Tuning a nanobody against an archaeal threonyl-tRNA synthetase editing domain

A tyrosine, with its broad ring and hydrogen-bonding hydroxyl, marks one end of the site studied here. It belongs to a threonyl-tRNA synthetase editing domain-containing protein from Archaea, and the rest of the site consists mostly of strands. Nothing was measured: every structure and outcome below is a computational prediction.

Target: MKMLLVHCDYFSYLTTQRTKVAEEIASGCKSCAIKDALVIFVTAEKYDAENPSKVVGKGIEEIISKAKQLGVKNLVIFPFVHLSEQVSDSDVAMGIMEELHERLRSLGYSVDKAPFGWEKVFSLTSKGHPLAESSRTIRP

Starting nanobody: EVQLVESGGGLVQAGESLRLSCAASGSTSNILQSGWYRQPPGKQREGVAAITGNGGTLYAESVKGRFAISKANAKNTVYLQMNSLRPEDTAVYYCKVITPSGDYWGQGTQVTVSS

The predicted pose of the binder on its target:
Amino acid sequence: MKMLLVHCDYFSYLTTQRTKVAEEIASGCKSCAIKDALVIFVTAEKYDAENPSKVVGKGIEEIISKAKQLGVKNLVIFPFVHLSEQVSDSDVAMGIMEELHERLRSLGYSVDKAPFGWEKVFSLTSKGHPLAESSRTIRP
Amino acid sequence: EVQLVESGGGLVQAGESLRLSCAASGSTSNILQSGWYRQPPGKQREGVAAITGNGGTLYAESVKGRFAISKANAKNTVYLQMNSLRPEDTAVYYCKVITPSGDYWGQGTQVTVSS
Repeated sequence: MKMLLVHCDYFSYLTTQRTKVAEEIASGCKSCAIKDALVIFVTAEKYDAENPSKVVGKGIEEIISKAKQLGVKNLVIFPFVHLSEQVSDSDVAMGIMEELHERLRSLGYSVDKAPFGWEKVFSLTSKGHPLAESSRTIRP
Repeated sequence: EVQLVESGGGLVQAGESLRLSCAASGSTSNILQSGWYRQPPGKQREGVAAITGNGGTLYAESVKGRFAISKANAKNTVYLQMNSLRPEDTAVYYCKVITPSGDYWGQGTQVTVSS
């Protein structure tokens, strides 16, 4: 699993079109606008299928460590297939995103999860400080 | 609570322009995003354009260069300028606002583009 973590002054997205692997959205569309958030762009990889829960656990440790360092309580989980050439199957990726979302919420964070399998347009303004952008590569 | 009133829909020919308006009333002091969604006949609702509180704009790829979103803060009104309209732009257009207290939708306005 690969992650790009961006501390944003402002982050927003809206869903534009579903794909064949789109998860269900109750209203048929979703948007988000949030200030002072840590946005986590997540690529689930083929290796993650060996032990998805272990990959999620390690990912949560990295996300929490960064969120505490920044003093941020607003999180966005953003499915983003372009961090790796070894992209997982869609069901593995969906399960990882859902488990990340559920476990981070249970730890007291305000977490938005962008819908998996939807085309989305997004805008961000990075805070631009030395710790604002980081990446992680996580293996089972 | 926020109430949204949409206007400016109608029937036009391909290549013509329309301007949609969405007037917000009620607790409007902290709108984080205002946007437009559309529901084409027989399709699901899809995002078209949005403008954020810091002035950032978002556009669906299908409308980039043809549609422009803008906001009149003094009037609590968001506009969608729709130029070079195509039959594929035929839909019910909905206004949406995001606030800290919740999301609010307009009733929708019909746009029909004839060939």

Residues are numbered sequentially along each chain, not by an antibody scheme. At the start, the binder's CDR2 lay against target Tyr10, Leu14 and Val121 to Ser123, while CDR1 and CDR3 met Ser31 to Ala33. Its framework covered Leu14 to Arg18 and Cys29. Each trial altered the best design so far, called the template, and was compared with it.

Trial 1, p.Gln33Leu/p.Asn54Asp, ranked higher and became the template. In CDR1, Leu33 packed against target Ala33 as the glutamine had, and in CDR2, Asp54 stayed against target Tyr10. Framework Gln44 lost its hydrogen bond to target Arg18. Leucine plausibly suited alanine's methyl group better than an amide did, but either substitution could have been responsible.

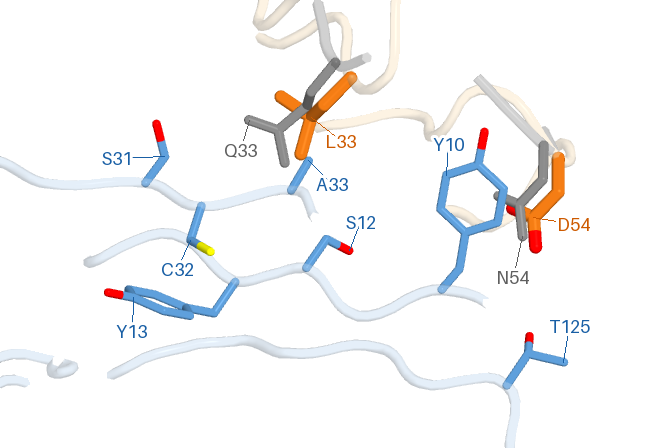
The p.Gln33Leu/p.Asn54Asp substitutions near target Tyr10 and Ala33, with old side chains gray, new ones orange and target residues blue. Each close-up shows one of several predicted models, with close polar atoms joined by dashes; some don't hold up in repeat predictions, and the text doesn't count them.

Trial 2, p.Leu32Tyr/p.Asp54Leu, ranked far lower and was discarded. Binder Leu32, in CDR1, had grazed target Tyr10, Ala33 and Lys35, and Asp54 had rested on Tyr10. The variant could not be placed reliably, so its contacts were unknown. Added bulk or lost polarity beside the tyrosine may have been the cause.

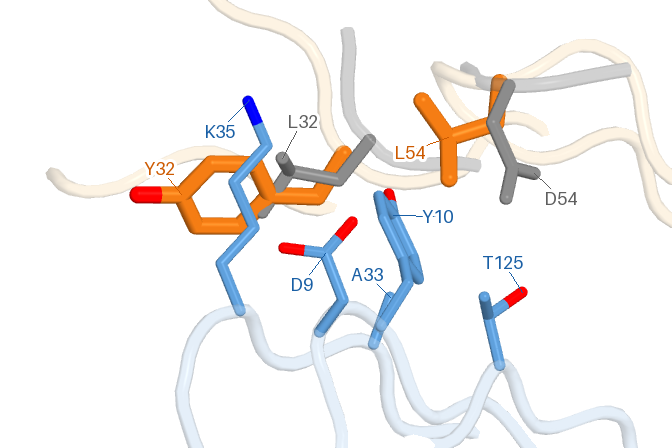
The p.Leu32Tyr/p.Asp54Leu substitutions near target Tyr10, Ala33 and Lys35.

Trial 3, p.Gly56Thr/p.Ile98Leu, ranked higher, and both substitutions were kept. CDR2 glycine had made no lasting contact, whereas Thr56 brushed target Tyr10, Ser12 and Ser123. In CDR3, Ile98 had lain against target Ser31 and Cys32, and Leu98 settled on Cys32. Binder Leu33 now reached Ser31, Ala50 met target Leu14, and Gly47 gained a backbone hydrogen bond with target Thr16, while the Arg45–Cys29 and Leu58–Leu14 contacts disappeared. The interface seemed to have reseated slightly.

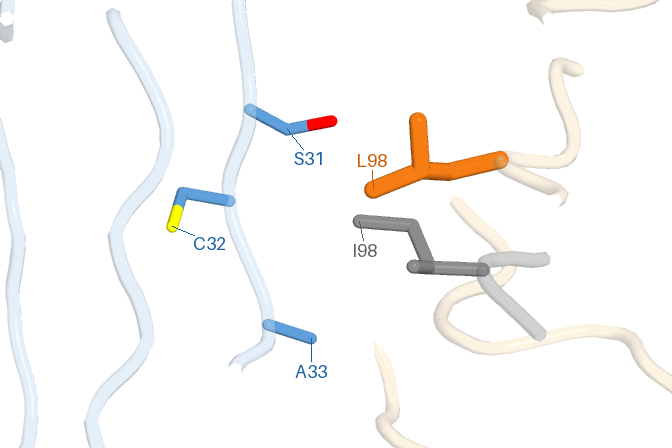
The p.Ile98Leu substitution beside target Ser31, Cys32 and Ala33.

Trial 4, p.Ala50Thr/p.Tyr59Asp, both in CDR2, ranked far lower. Ala50 had packed against target Leu14, and Tyr59 had only skimmed Val121; afterward, no dependable arrangement emerged. Threonine may have crowded the leucine, or aspartate may have been a poor neighbor for a nonpolar patch.

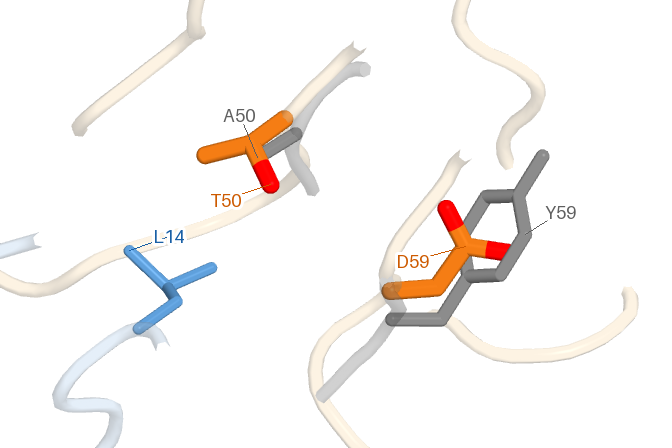
The p.Ala50Thr substitution beside target Leu14.

In trial 5, p.Asp54Glu/p.Leu98Phe ranked far below the template. The original residues had touched target Tyr10 and Cys32, respectively, but the variant's position was too uncertain to interpret. Both side chains grew, and a rigid ring may have been hard to fit against the target strand.

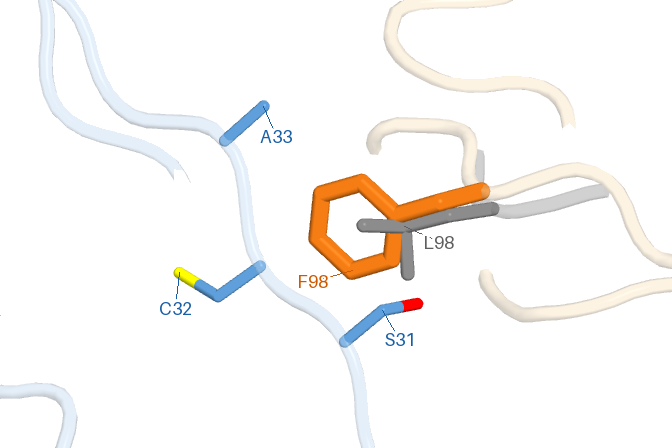
The p.Leu98Phe substitution beside target Ser31, Cys32 and Ala33.

Trial 6 introduced p.Leu33Thr/p.Thr56Leu and ranked much lower. Leu33 had covered target Ser31 and Ala33, while Thr56 had sat lightly near Tyr10 and two serines. No convincing complex was predicted. The pair removed nonpolar surface from one contact and added it beside polar groups at another, and either could have hurt.

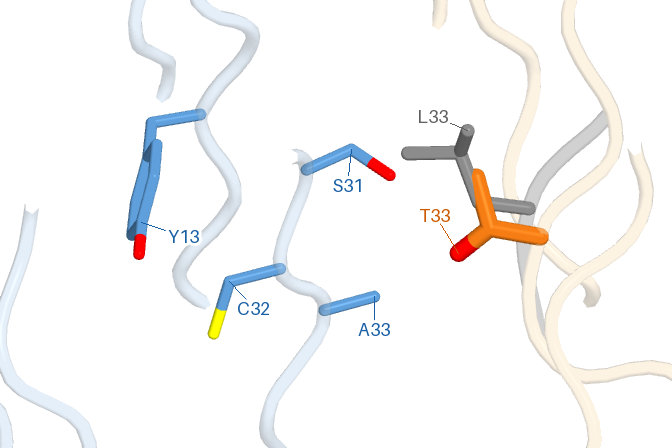
The p.Leu33Thr substitution near target Tyr13, Ser31 and Ala33.

With p.Gly53Ala/p.Tyr59Pro, trial 7 ranked lower. These CDR2 positions remained in marginal contact with target Tyr10 and Val121, respectively, and binder Leu33 slipped off target Ser31. The contacts explained little, although proline might have strained the binder's backbone.

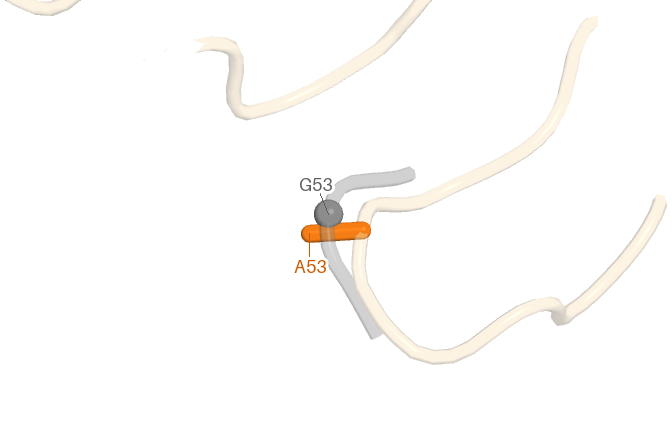
The p.Gly53Ala substitution, with no target residue close enough to be drawn.

Trial 8, p.Leu33Ser/p.Tyr59Trp, ranked far lower, leaving the trial 3 template in place. Leu33 had packed on target Ser31 and Ala33, and Tyr59 had lain at the edge of Val121. The variant found no reliable placement. Serine probably offered too little packing surface, though the bulky tryptophan could also have interfered.

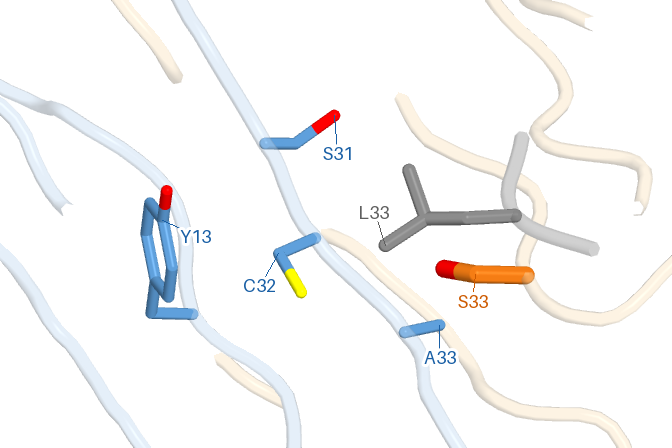
The p.Leu33Ser substitution near target Tyr13, Ser31 and Ala33.

Trial 9 combined p.Gly53Ser/p.Asp54Arg, ranked higher and supplied the next template. Ser53, like the glycine, only grazed target Tyr10. Arg54 kept the packing on that ring and added a salt bridge to target Asp9. Binder Thr52 gained a hydrogen bond to Tyr10 and contact with target Ala33, and framework Glu46 bonded to target Gln17. The salt bridge was a tempting explanation, but this trial could not separate it from the serine's effect.

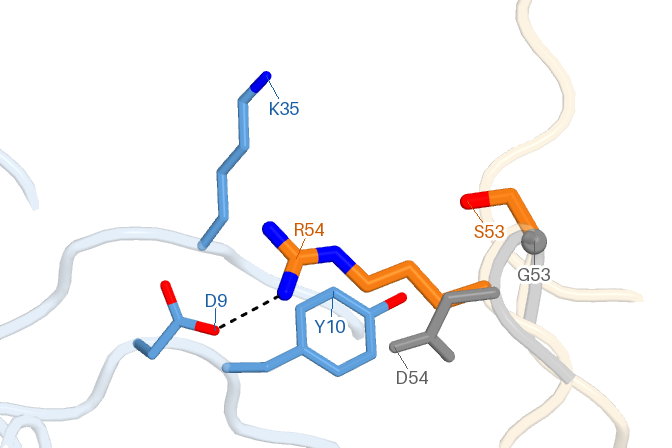
The p.Gly53Ser/p.Asp54Arg substitutions near target Asp9, Tyr10 and Lys35.

Trial 10, p.Ala50Tyr/p.Leu98Tyr, ranked far lower. Two aromatic rings replaced side chains that had fitted against target Leu14 and Cys32, and the complex could no longer be modelled with confidence. Crowding at one or both positions was a likely reason.

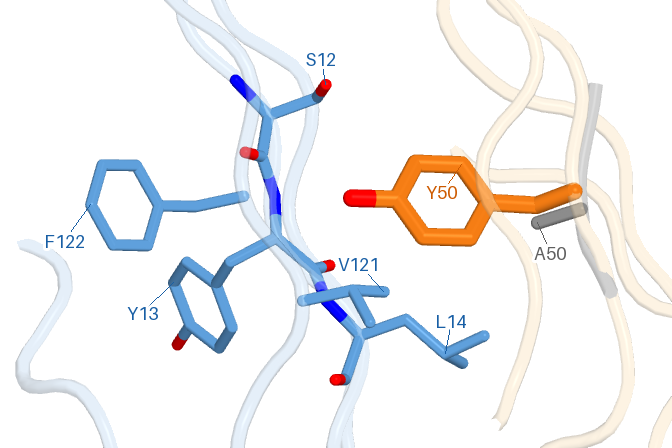
The p.Ala50Tyr substitution near target Leu14, Val121 and Phe122.

The single substitution p.Leu98Val, in trial 11, also ranked far lower. Leucine had packed on target Cys32, whereas valine made only glancing contact with Ser31 and Ala33. The Leu33–Ser31, Ala50–Leu14 and Gly47–Thr16 contacts gained in trial 3 all vanished. Hydrogen bonds from binder Leu32 to Tyr10 and Tyr37 to Ser31, and Arg45 packing on Cys29, appeared without compensating. Valine, one carbon smaller than leucine or isoleucine, was apparently too short.

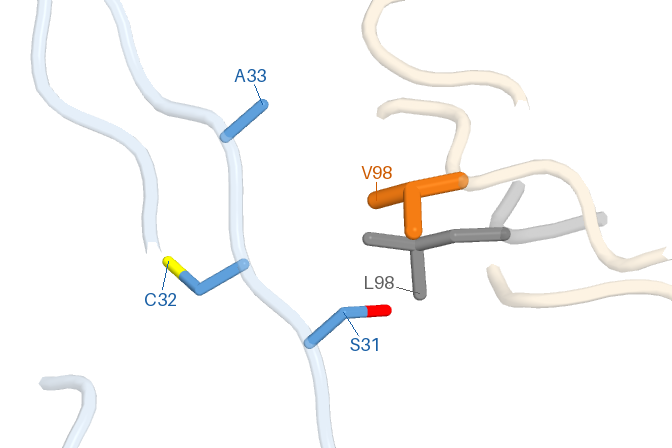
The p.Leu98Val substitution beside target Ser31, Cys32 and Ala33.

Trial 12, p.Lys96Ile in CDR3, ranked higher and was carried forward. Lysine had packed on target Cys29 and hydrogen-bonded to Ser31, which isoleucine merely brushed. Framework Tyr37, however, gained hydrogen bonds to target Thr15 and to the backbones of Thr15 and Lys30. Removing a long, charged side chain may have let that tyrosine settle closer, or avoided the cost of burying a charge.

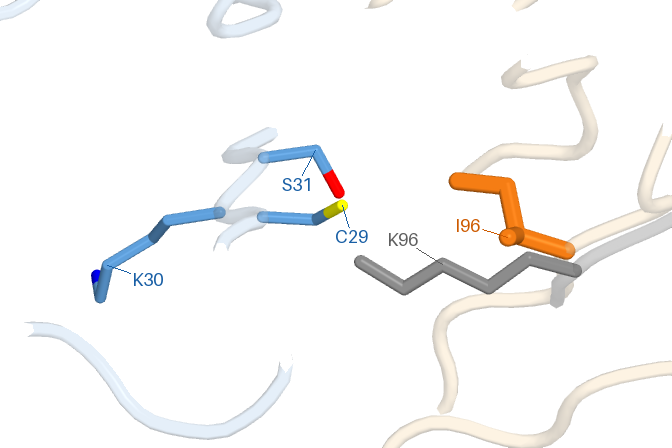
The p.Lys96Ile substitution beside target Cys29, Lys30 and Ser31.

For p.Leu33Asp/p.Leu58Asn, trial 13, the ranking was far lower. Leu33 had covered target Ser31 and Ala33, and CDR2 Leu58 had spanned Ser12, Tyr13 and Val121 to Ser123. The prediction gave no trustworthy orientation. Both replacements resembled leucine in size but were polar, so lost hydrophobic packing was a reasonable inference.

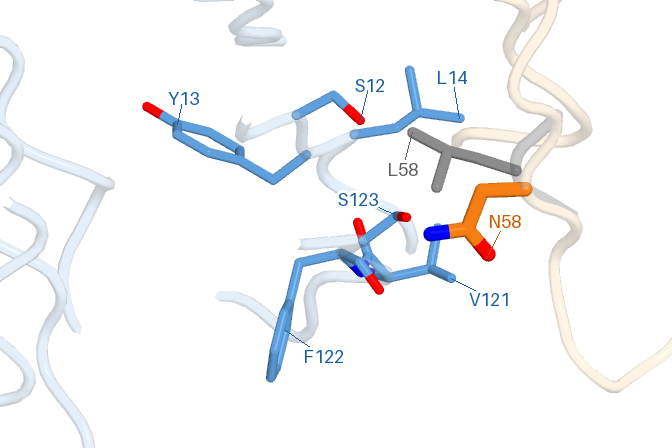
The p.Leu58Asn substitution, overlaid on the template's pose, near target Tyr13, Val121 and Phe122.

Trial 14, p.Arg54Asp, ranked higher and became the template. Arginine had paired with target Asp9 but also lain near the like charge of Lys35. Aspartate gave up the salt bridge and kept the packing on Tyr10. Binder Leu32 gained a backbone hydrogen bond to Tyr10 and contact with Ala33, and Tyr37 bonded to Ser31. The Leu33–Ser31 contact and the Tyr37–Thr15 side-chain and Gln44–Arg18 hydrogen bonds were lost. Relief of repulsion may have outweighed the salt bridge, which hinted that serine had driven the gain in trial 9.

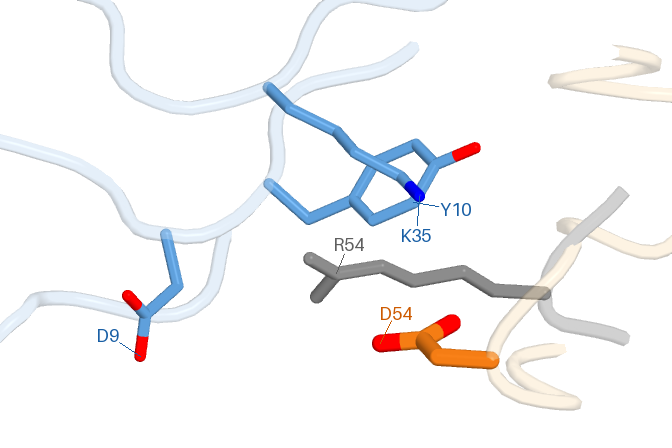
The p.Arg54Asp substitution near target Asp9, Tyr10 and Lys35.

Trial 15, p.Ser53Arg, ranked lower. In the template, Ser53 had hydrogen-bonded to target Tyr10, whereas arginine scarcely reached it. Binder Leu32 lost its hold on Tyr10 and Ala33, and Tyr37 its bond to Ser31, although the Leu33–Ser31, Tyr37–Thr15 and Gly47–Thr16 contacts returned. A small hydroxyl seemed to suit this spot better than a long cation near target Lys35.

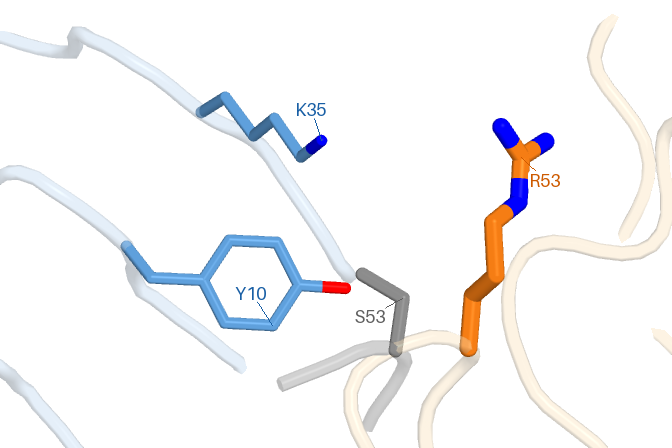
The p.Ser53Arg substitution near target Tyr10 and Lys35.

The best design was therefore that of trial 14, carrying p.Gln33Leu/p.Gly53Ser/p.Asn54Asp/p.Gly56Thr/p.Lys96Ile/p.Ile98Leu. It ranked far higher than the start, and its interface was predicted with confidence.

Final nanobody: EVQLVESGGGLVQAGESLRLSCAASGSTSNILLSGWYRQPPGKQREGVAAITSDGTTLYAESVKGRFAISKANAKNTVYLQMNSLRPEDTAVYYCIVLTPSGDYWGQGTQVTVSS

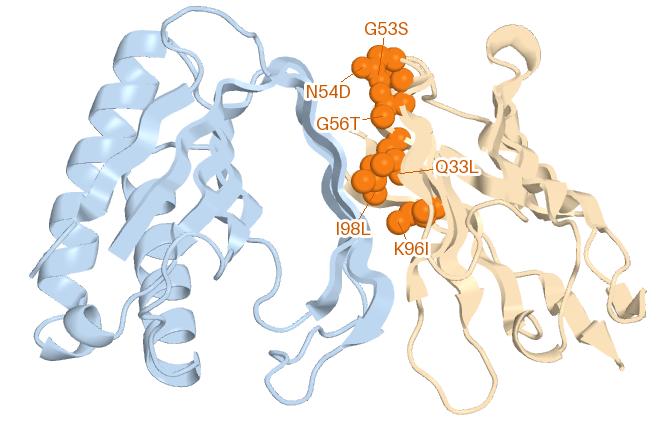
The whole final complex, with the target pale blue, the binder pale orange and side chains that differ from the start as orange spheres.

Around target Tyr10, the predictions favored small polar binder residues: Thr52, Ser53 and Asp54, supported by a hydrogen bond from the Leu32 backbone. Along target Ser31 to Ala33, they favored medium aliphatic side chains, Leu33 and Leu98, with isoleucine preferred to lysine at 96. Binder Ala50 and Leu58 covered target Leu14 and Val121 to Ser123. Framework Tyr37, Arg45, Gly47 and Trp105, never varied, held the region around target Thr15 and Cys29.

The clearest things to avoid, each tested alone, were valine at binder position 98 and arginine at 53 or 54. Paired substitutions argued less firmly against aromatics at 32, 50 or 98, short polar residues at 33 or 58, and replacing Tyr59. Overall, the predictions favored snug aliphatic packing across the strands and compact polar groups beside the tyrosine.